Reading the interface of a minibinder for a DUF433 protein

The starting design is a minibinder of three helices, modelled against a DUF433 domain-containing protein from Bacteroidota.

Target: MTLSKKSIELPLRQDEHGVIRIGDSRVSLDLIIQSWQNGFSAEEIASQFTAISLADVYASICFYLQNQEQVDAYLAENEKLAKALRKEIESTFPSSALRKKLLQNRPQ

Starting binder: SGLLEEALSIFNTLYSEFLQSPAGNDYDILRKFVKLAKLVVKLAKDPSNKEIFKKILEVKKEIEEARKALQ

Modelled complex:
Amino acid sequence: MTLSKKSIELPLRQDEHGVIRIGDSRVSLDLIIQSWQNGFSAEEIASQFTAISLADVYASICFYLQNQEQVDAYLAENEKLAKALRKEIESTFPSSALRKKLLQNRPQ
Amino acid sequence: SGLLEEALSIFNTLYSEFLQSPAGNDYDILRKFVKLAKLVVKLAKDPSNKEIFKKILEVKKEIEEARKALQ
């Protein structure tokens, strides 16, 4: 049996919010590349997101390396949205302010 | 009240653990935390409202399930 050349497959899909996800999983390209950029190995990433294979992780990294400018722009846009969501959470529910109200009204 | 103190504990624990996790930038989960934060504020304005607290528990479960779906 002779080894044949196969294309590396990475089934990317974009969900209704514009997030690129791996196959039918909920794991996003963002989570994989951000973890890798933060110093996690492909093996560590696959162990953290067991819904995808190690092959998918390596393929995602390869895709990033071959499309750095486009993926960097995509990641930067999503990071702006993530920061806006975190800001909304913190402004909606500033824990120090709510905690202060609770301490003022607690029974003795 | 006891419900509000429990709701604050739920929020702070889940949010802290999420931000430290590998999934700490996940959009779907961040949107659920927005919903959770707004429910806690509503409970603070009506602290004995068990219906609002029940909704808080439902969103807590949704967050836990969304994180599990990544594993």

The binder's first two helices lie against target L85, I89, F93 and their neighbours. The loop between those helices reaches target R21 and R86, while the third helix meets target R26. All structures and binding outcomes here are computed, not measured. Each mutant carries replacements in the binder and is compared with the incumbent, the best design so far, which stays unless a successor is named.

What does Y15->V/A37->E do to the starting design?

Prediction: Binding is far weaker. Binder Y15 and A37 originally rest on target I89 and T92/F93, respectively. The mutant has no reliable pose, so one can only infer that a shorter side chain, or a charge beside this greasy surface, fits poorly.

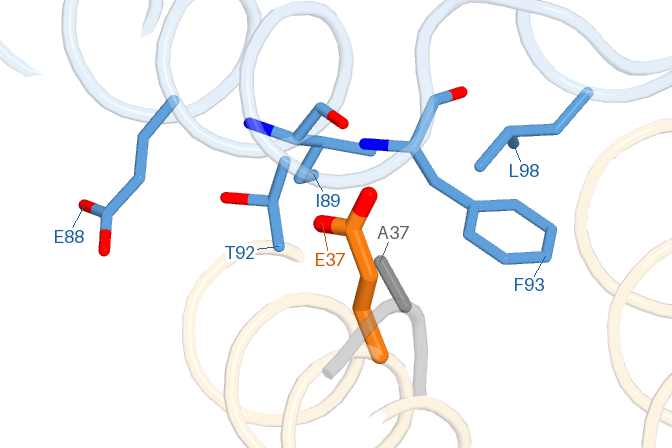
Binder A37->E near target I89, T92 and F93, with the old side chain gray, the new one orange and the target blue. Each close-up shows one of several predicted models, with close polar atoms joined by dashes; the description keeps to bonds found in a majority of the models.

How does G24->D/N25->F fare?

Prediction: The modelled interaction gets much weaker. Binder N25 loses its hydrogen bonds to target E79 and R86, and neither new residue holds a contact. Losing a flexible glycine may also strain the loop.

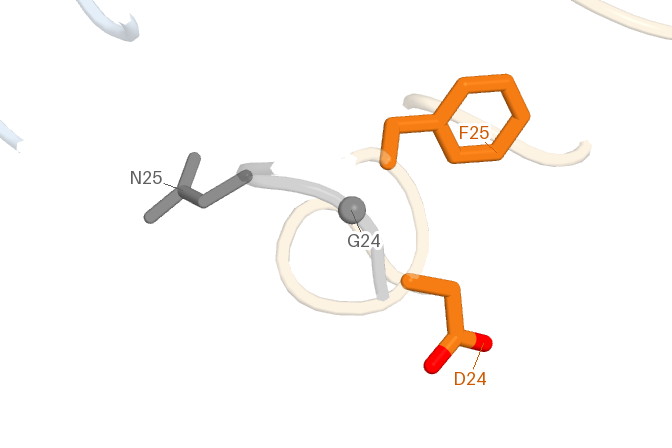
Binder G24->D/N25->F, with the old binder overlaid on the new pose and no target residue near enough to draw.

What follows from L4->M/D26->Q?

Prediction: This pair is predicted to weaken binding. Binder M4 loses leucine's contact with target L102, and neutral Q26 only grazes target R21, where aspartate forms a salt bridge. Either loss could contribute.

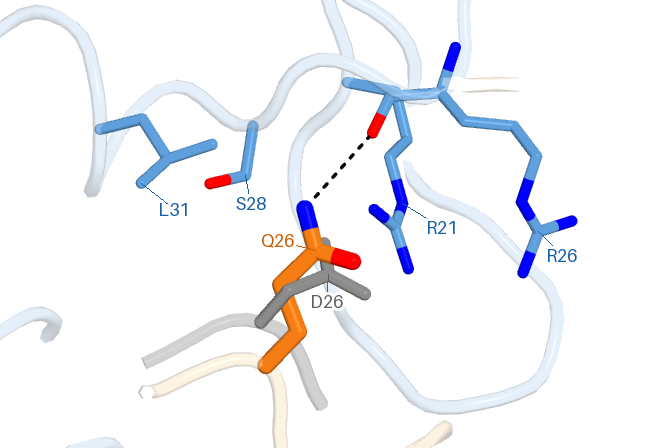
Binder D26->Q beside target R21, R26, S28 and L31.

What about L4->I/N12->F/D26->E/R31->K?

Prediction: Binding is about unchanged. Binder I4 also loses target L102, but F12 now reaches it. Binder K31 retains target L85 while leaving H17. Binder E26 keeps the bridge to target R21 and adds a hydrogen bond to target S28, suggesting that either acid can serve here.

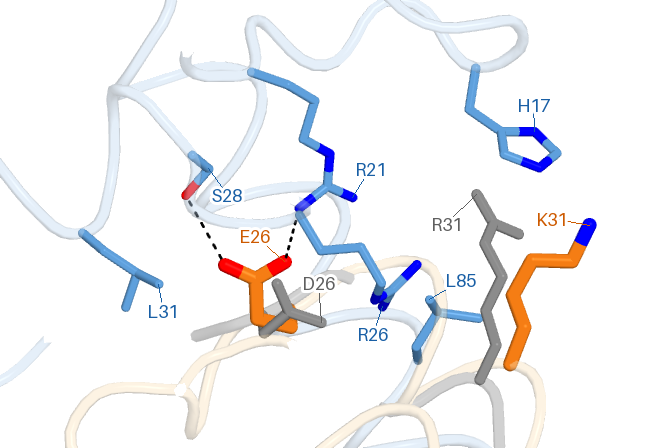
Binder D26->E/R31->K with target H17, R21, S28 and L85.

How does L8->I/L30->D compare?

Prediction: The mutant is predicted to bind worse. Binder I8 keeps target F93 and L98 but loses L102. Binder D30 trades leucine's packing on target A82 for a salt bridge to R86, which may not repay the cost of stripping water from a carboxylate.

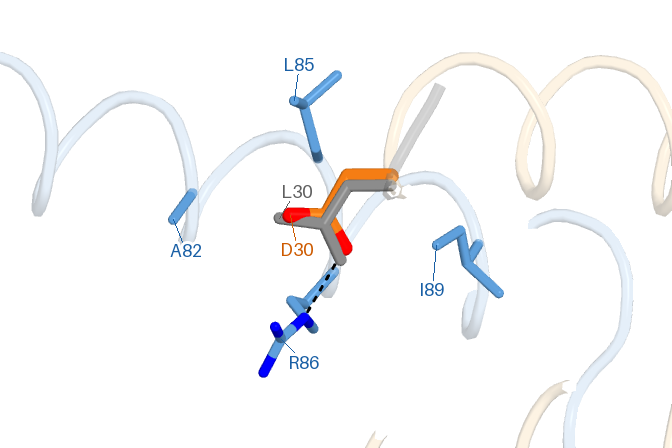
Binder L30->D among target A82, L85, R86 and I89.

What is the effect of Y27->V/L70->I?

Prediction: The modelled interaction gets stronger, and this mutant becomes the incumbent. Binder V27 keeps target L81 but gives up tyrosine's contacts with V19, A82 and L85. Binder I70 stays on target R26 and exchanges target V27 for F49. The contacts do not readily explain the gain.

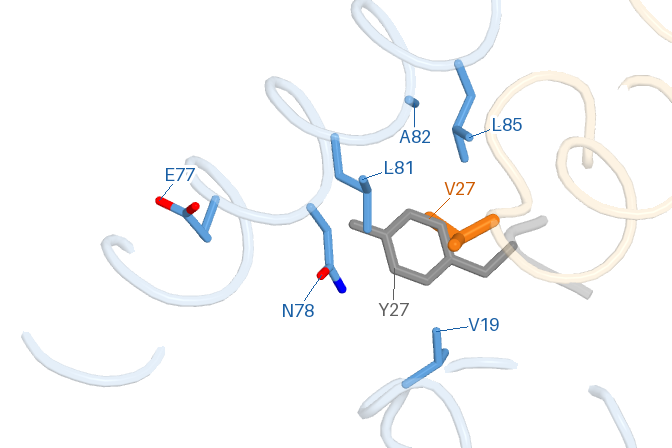
Binder Y27->V near target V19, L81, A82 and L85.

Where does L30->D/A69->L lead?

Prediction: Binding weakens sharply. Binder L69 rests on target R26 just as alanine does. Binder D30 again bridges to target R86 and loses A82, making the missing leucine the likelier cause.

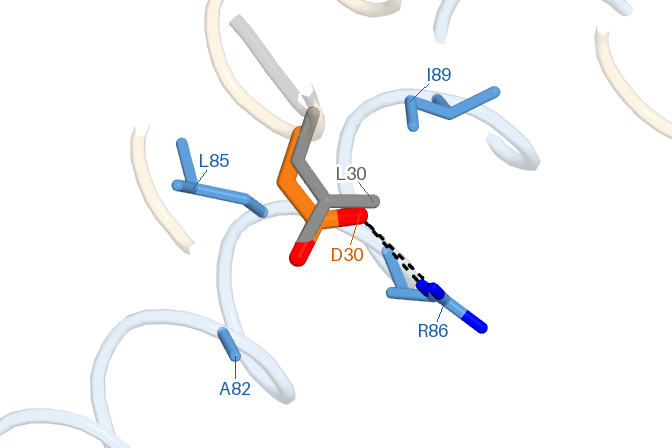
Binder L30->D facing target A82, L85 and R86.

And D28->E/L30->D?

Prediction: This mutant also binds far worse in the model. Binder E28 switches its salt bridge from target R21 to R26, loses a hydrogen bond to target H17 and remains near the like charge of target D15. Binder D30 repeats its trade. Its recurrence in weaker mutants with different partners suggests that position 30 needs a nonpolar side chain.

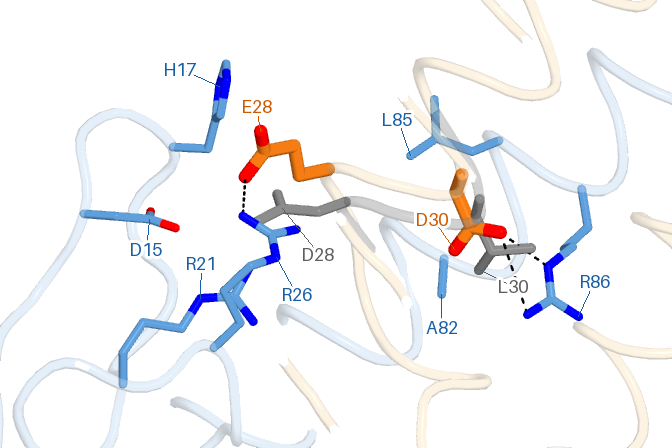
Binder D28->E/L30->D with target D15, H17, R21, R26 and R86.

What happens with L8->Y/D26->W?

Prediction: The pair is predicted to weaken binding. Binder Y8 adds target L98 to its contacts with F93 and L102. Binder W26 leans on target R26 but cannot bridge to R21, and that loss plausibly outweighs the added packing.

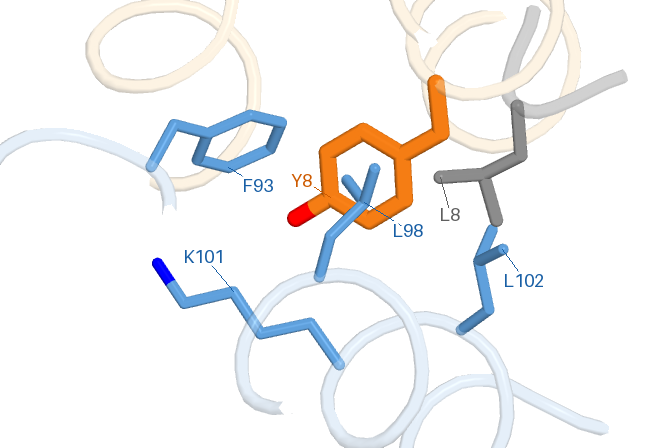
Binder L8->Y against target F93, L98 and L102.

What does L19->S/L30->I do?

Prediction: The modelled interaction holds roughly steady. Binder S19 hydrogen-bonds to target R86, which the old leucine only brushes. Binder I30 preserves the packing on target A82, L85 and R86, consistent with a site that accepts branched hydrocarbons.

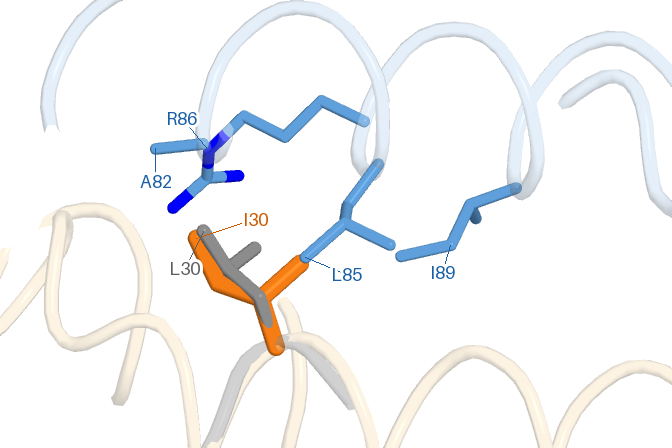
Binder L30->I beside target A82, L85, R86 and I89.

How does L4->I/Y15->K/P22->W/A37->Q fare?

Prediction: Binding is much weaker, despite new contacts. Binder W22 spreads over target L31, S35, Q48 and F49, and binder Q37 hydrogen-bonds to target T92 and the I89 backbone. Binder K15 swaps packing on target I89 for a bridge to E90, while binder I4 loses target L102. As in the first mutant, positions 15 and 37 change together, so neither can be singled out.

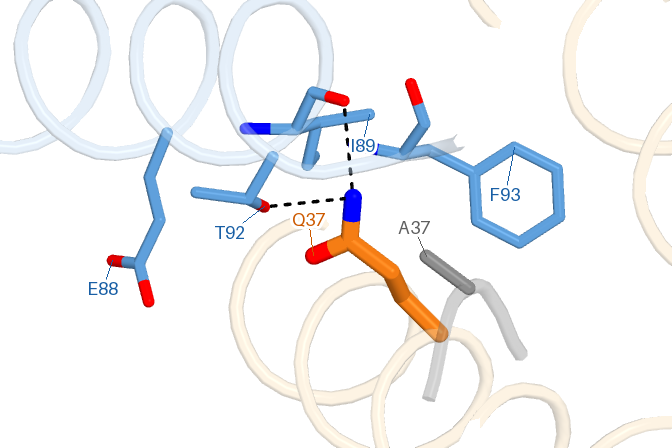
Binder A37->Q near target I89, T92 and F93.

What comes of R31->Y/V34->L?

Prediction: These replacements are predicted to strengthen binding, and both enter the incumbent. The partners stay the same: target H17 and L85 for binder Y31, target E88 and I89 for binder L34. A ring and a longer hydrocarbon may cover them better, even though salt bridges to target R21 and E88 disappear elsewhere.

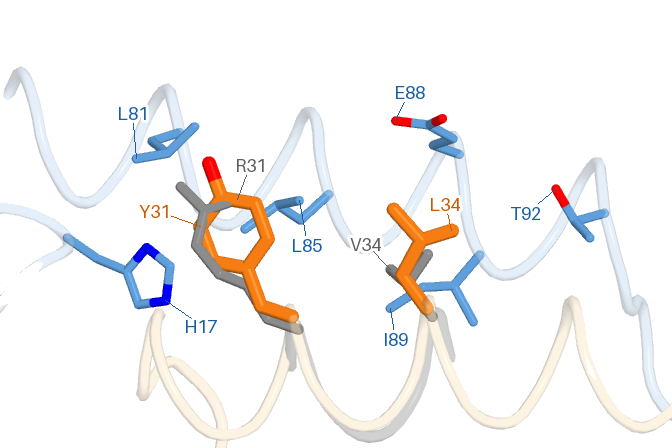
Binder R31->Y/V34->L with target H17, L85, E88 and I89.

What about N12->D/D28->S/Y31->H/R67->M?

Prediction: The mutant is predicted to bind better, and all its replacements carry forward. Binder D12 gains a salt bridge to target R99. Binder S28 gives up aspartate's bridge to target R26 but hydrogen-bonds to target D15 and R21, probably relieving repulsion from target D15 and E16. Binder H31 keeps a ring on target H17 and L85, and position 67 has no lasting contact before or after. The credit cannot be divided.

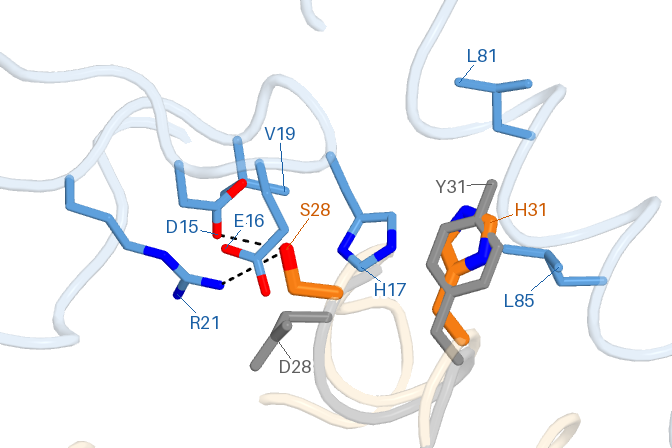
Binder D28->S/Y31->H among target D15, E16, H17, R21 and L85.

How does L8->V/F11->Y compare?

Prediction: Binding is essentially level. Binder V8 and Y11 both keep target F93, although position 11 loses target I89. Binder V41 also reaches target F93, perhaps compensating.

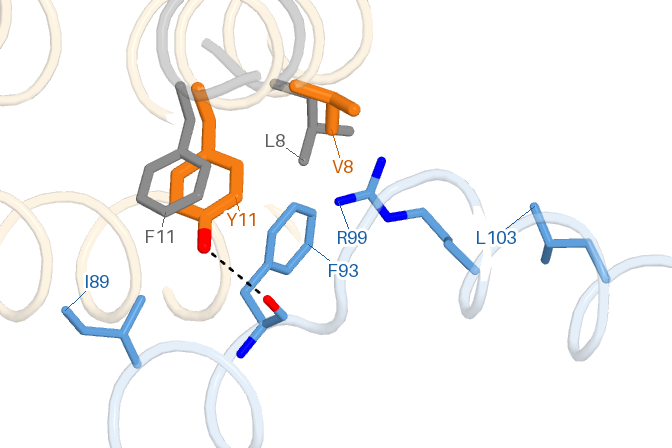
Binder L8->V/F11->Y near target I89, F93 and R99.

What follows from D12->L/D46->N?

Prediction: There is little change. Binder L12 exchanges the bridge to target R99 for packing on L102, and position 46 stays clear of the interface. That bridge therefore appears replaceable.

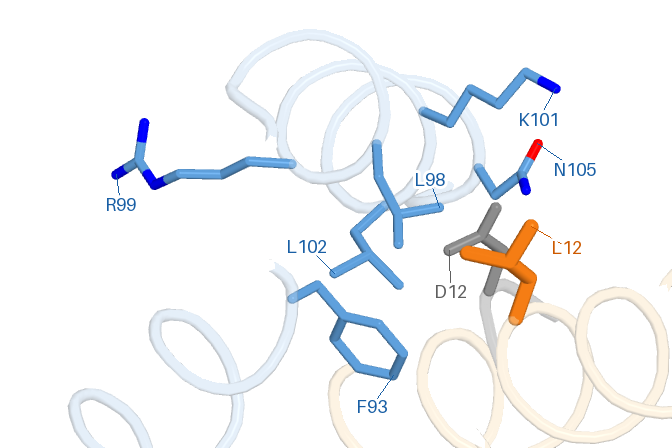
Binder D12->L beside target R99 and L102.

What is the effect of F33->I/A66->E?

Prediction: The mutant binds about as well in the model. Binder I33 settles on target I89 as binder L30 loses it, and binder E66 adds a salt bridge to its packing on target R26. A bridge that stays exposed to water may be worth little.

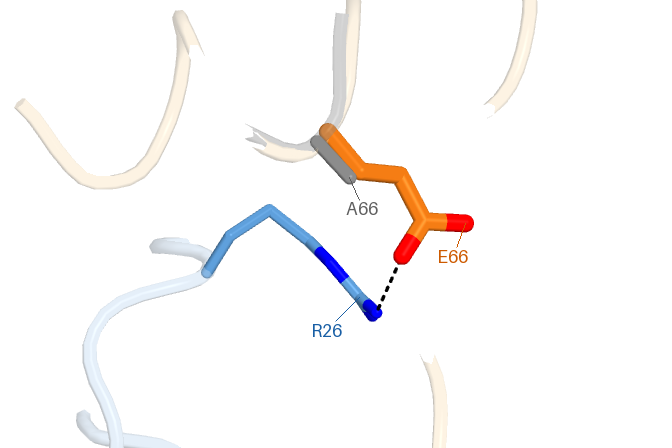
Binder A66->E next to target R26.

Where does H31->R/N49->S lead?

Prediction: The modelled interaction gets weaker. Binder position 49 makes no steady contact either way, which points to position 31. Arginine still touches target H17 and L85, so the contacts leave the loss unexplained, though a compact ring may suit them better than a flexible, charged chain.

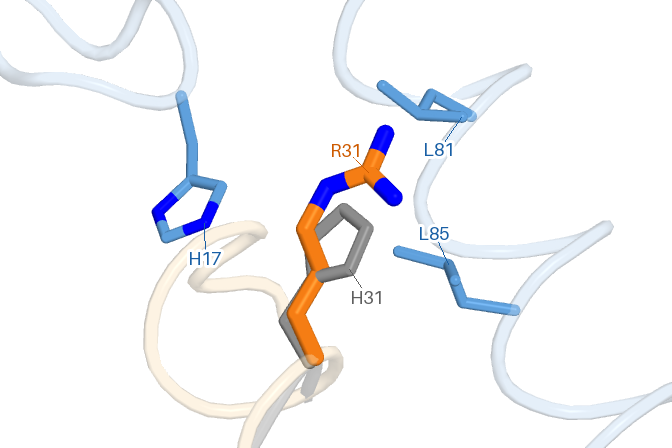
Binder H31->R with target H17, L81 and L85.

What happens with L8->I/D12->E/S28->P/L34->A?

Prediction: The combination is predicted to weaken binding. Binder I8 adds target L102, and binder E12 keeps the bridge to target R99. Binder P28, however, cannot make serine's hydrogen bonds to target D15 and R21, and binder A34 scarcely reaches target E88 and I89. Both are plausible costs.

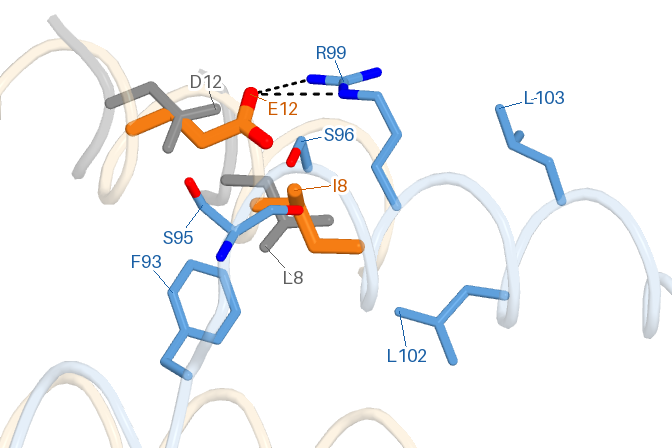
Binder L8->I/D12->E near target F93, S95, R99 and L102.

What does D26->S/L30->I do?

Prediction: Binding falls steeply. Binder S26 loses the bridge to target R21 and finds no substitute, while binder I30 keeps target A82, L85 and R86 but drops I89. Because I30 appears in an earlier mutant with little change, the missing acid is the stronger suspect.

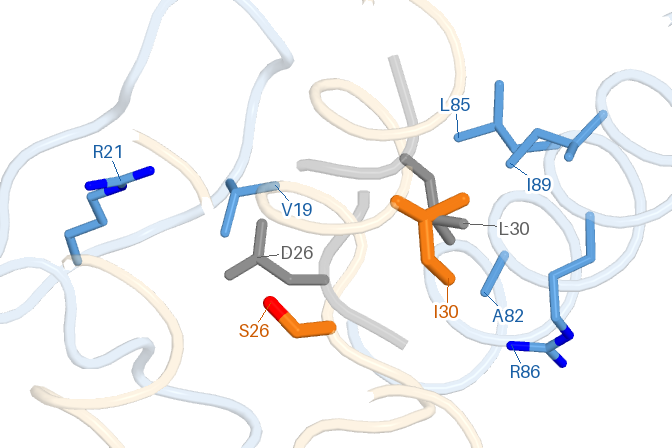
Binder D26->S/L30->I with target R21, A82, L85 and R86.

The best design overall carries N12->D/Y27->V/D28->S/R31->H/V34->L/R67->M/L70->I. It has a confidently modelled interface and is predicted to bind far better than the start.

Final binder: SGLLEEALSIFDTLYSEFLQSPAGNDVSILHKFLKLAKLVVKLAKDPSNKEIFKKILEVKKEIEEAMKAIQ

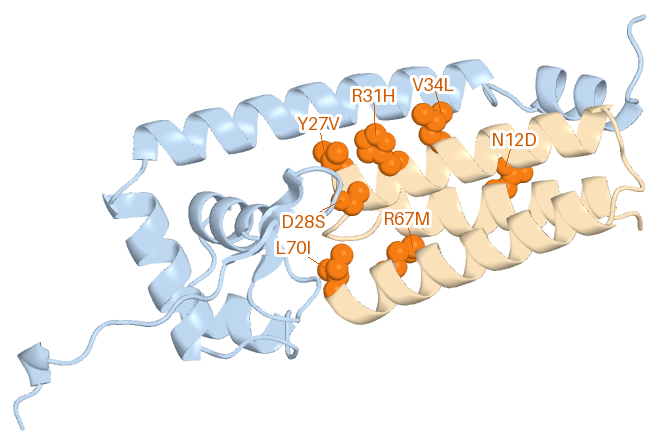
The final complex, with the target pale blue, the binder pale orange and side chains that differ from the start as orange spheres.

The predictions favor nonpolar cover for target A82, L85, I89 and F93. Binder position 30 suits leucine or perhaps isoleucine, and position 34 suits leucine, supported by hydrophobic residues at 8 and 11 and valine at 27. A ring at binder 31 suits target H17 and L85. Among polar contacts, the best supported is an acid at binder 26 facing target R21, with a small, neutral hydrogen-bonding residue at binder 28 near target D15. Binder position 12 accepts either an acid or a hydrophobe.

The predictions disfavor aspartate at binder 30, loss of the charge at 26 and arginine at 31. They also argue for keeping binder Y15, G24, N25 and A37, although these change only in combinations. An added salt bridge seems a poor exchange for lost nonpolar packing at the centre of this interface.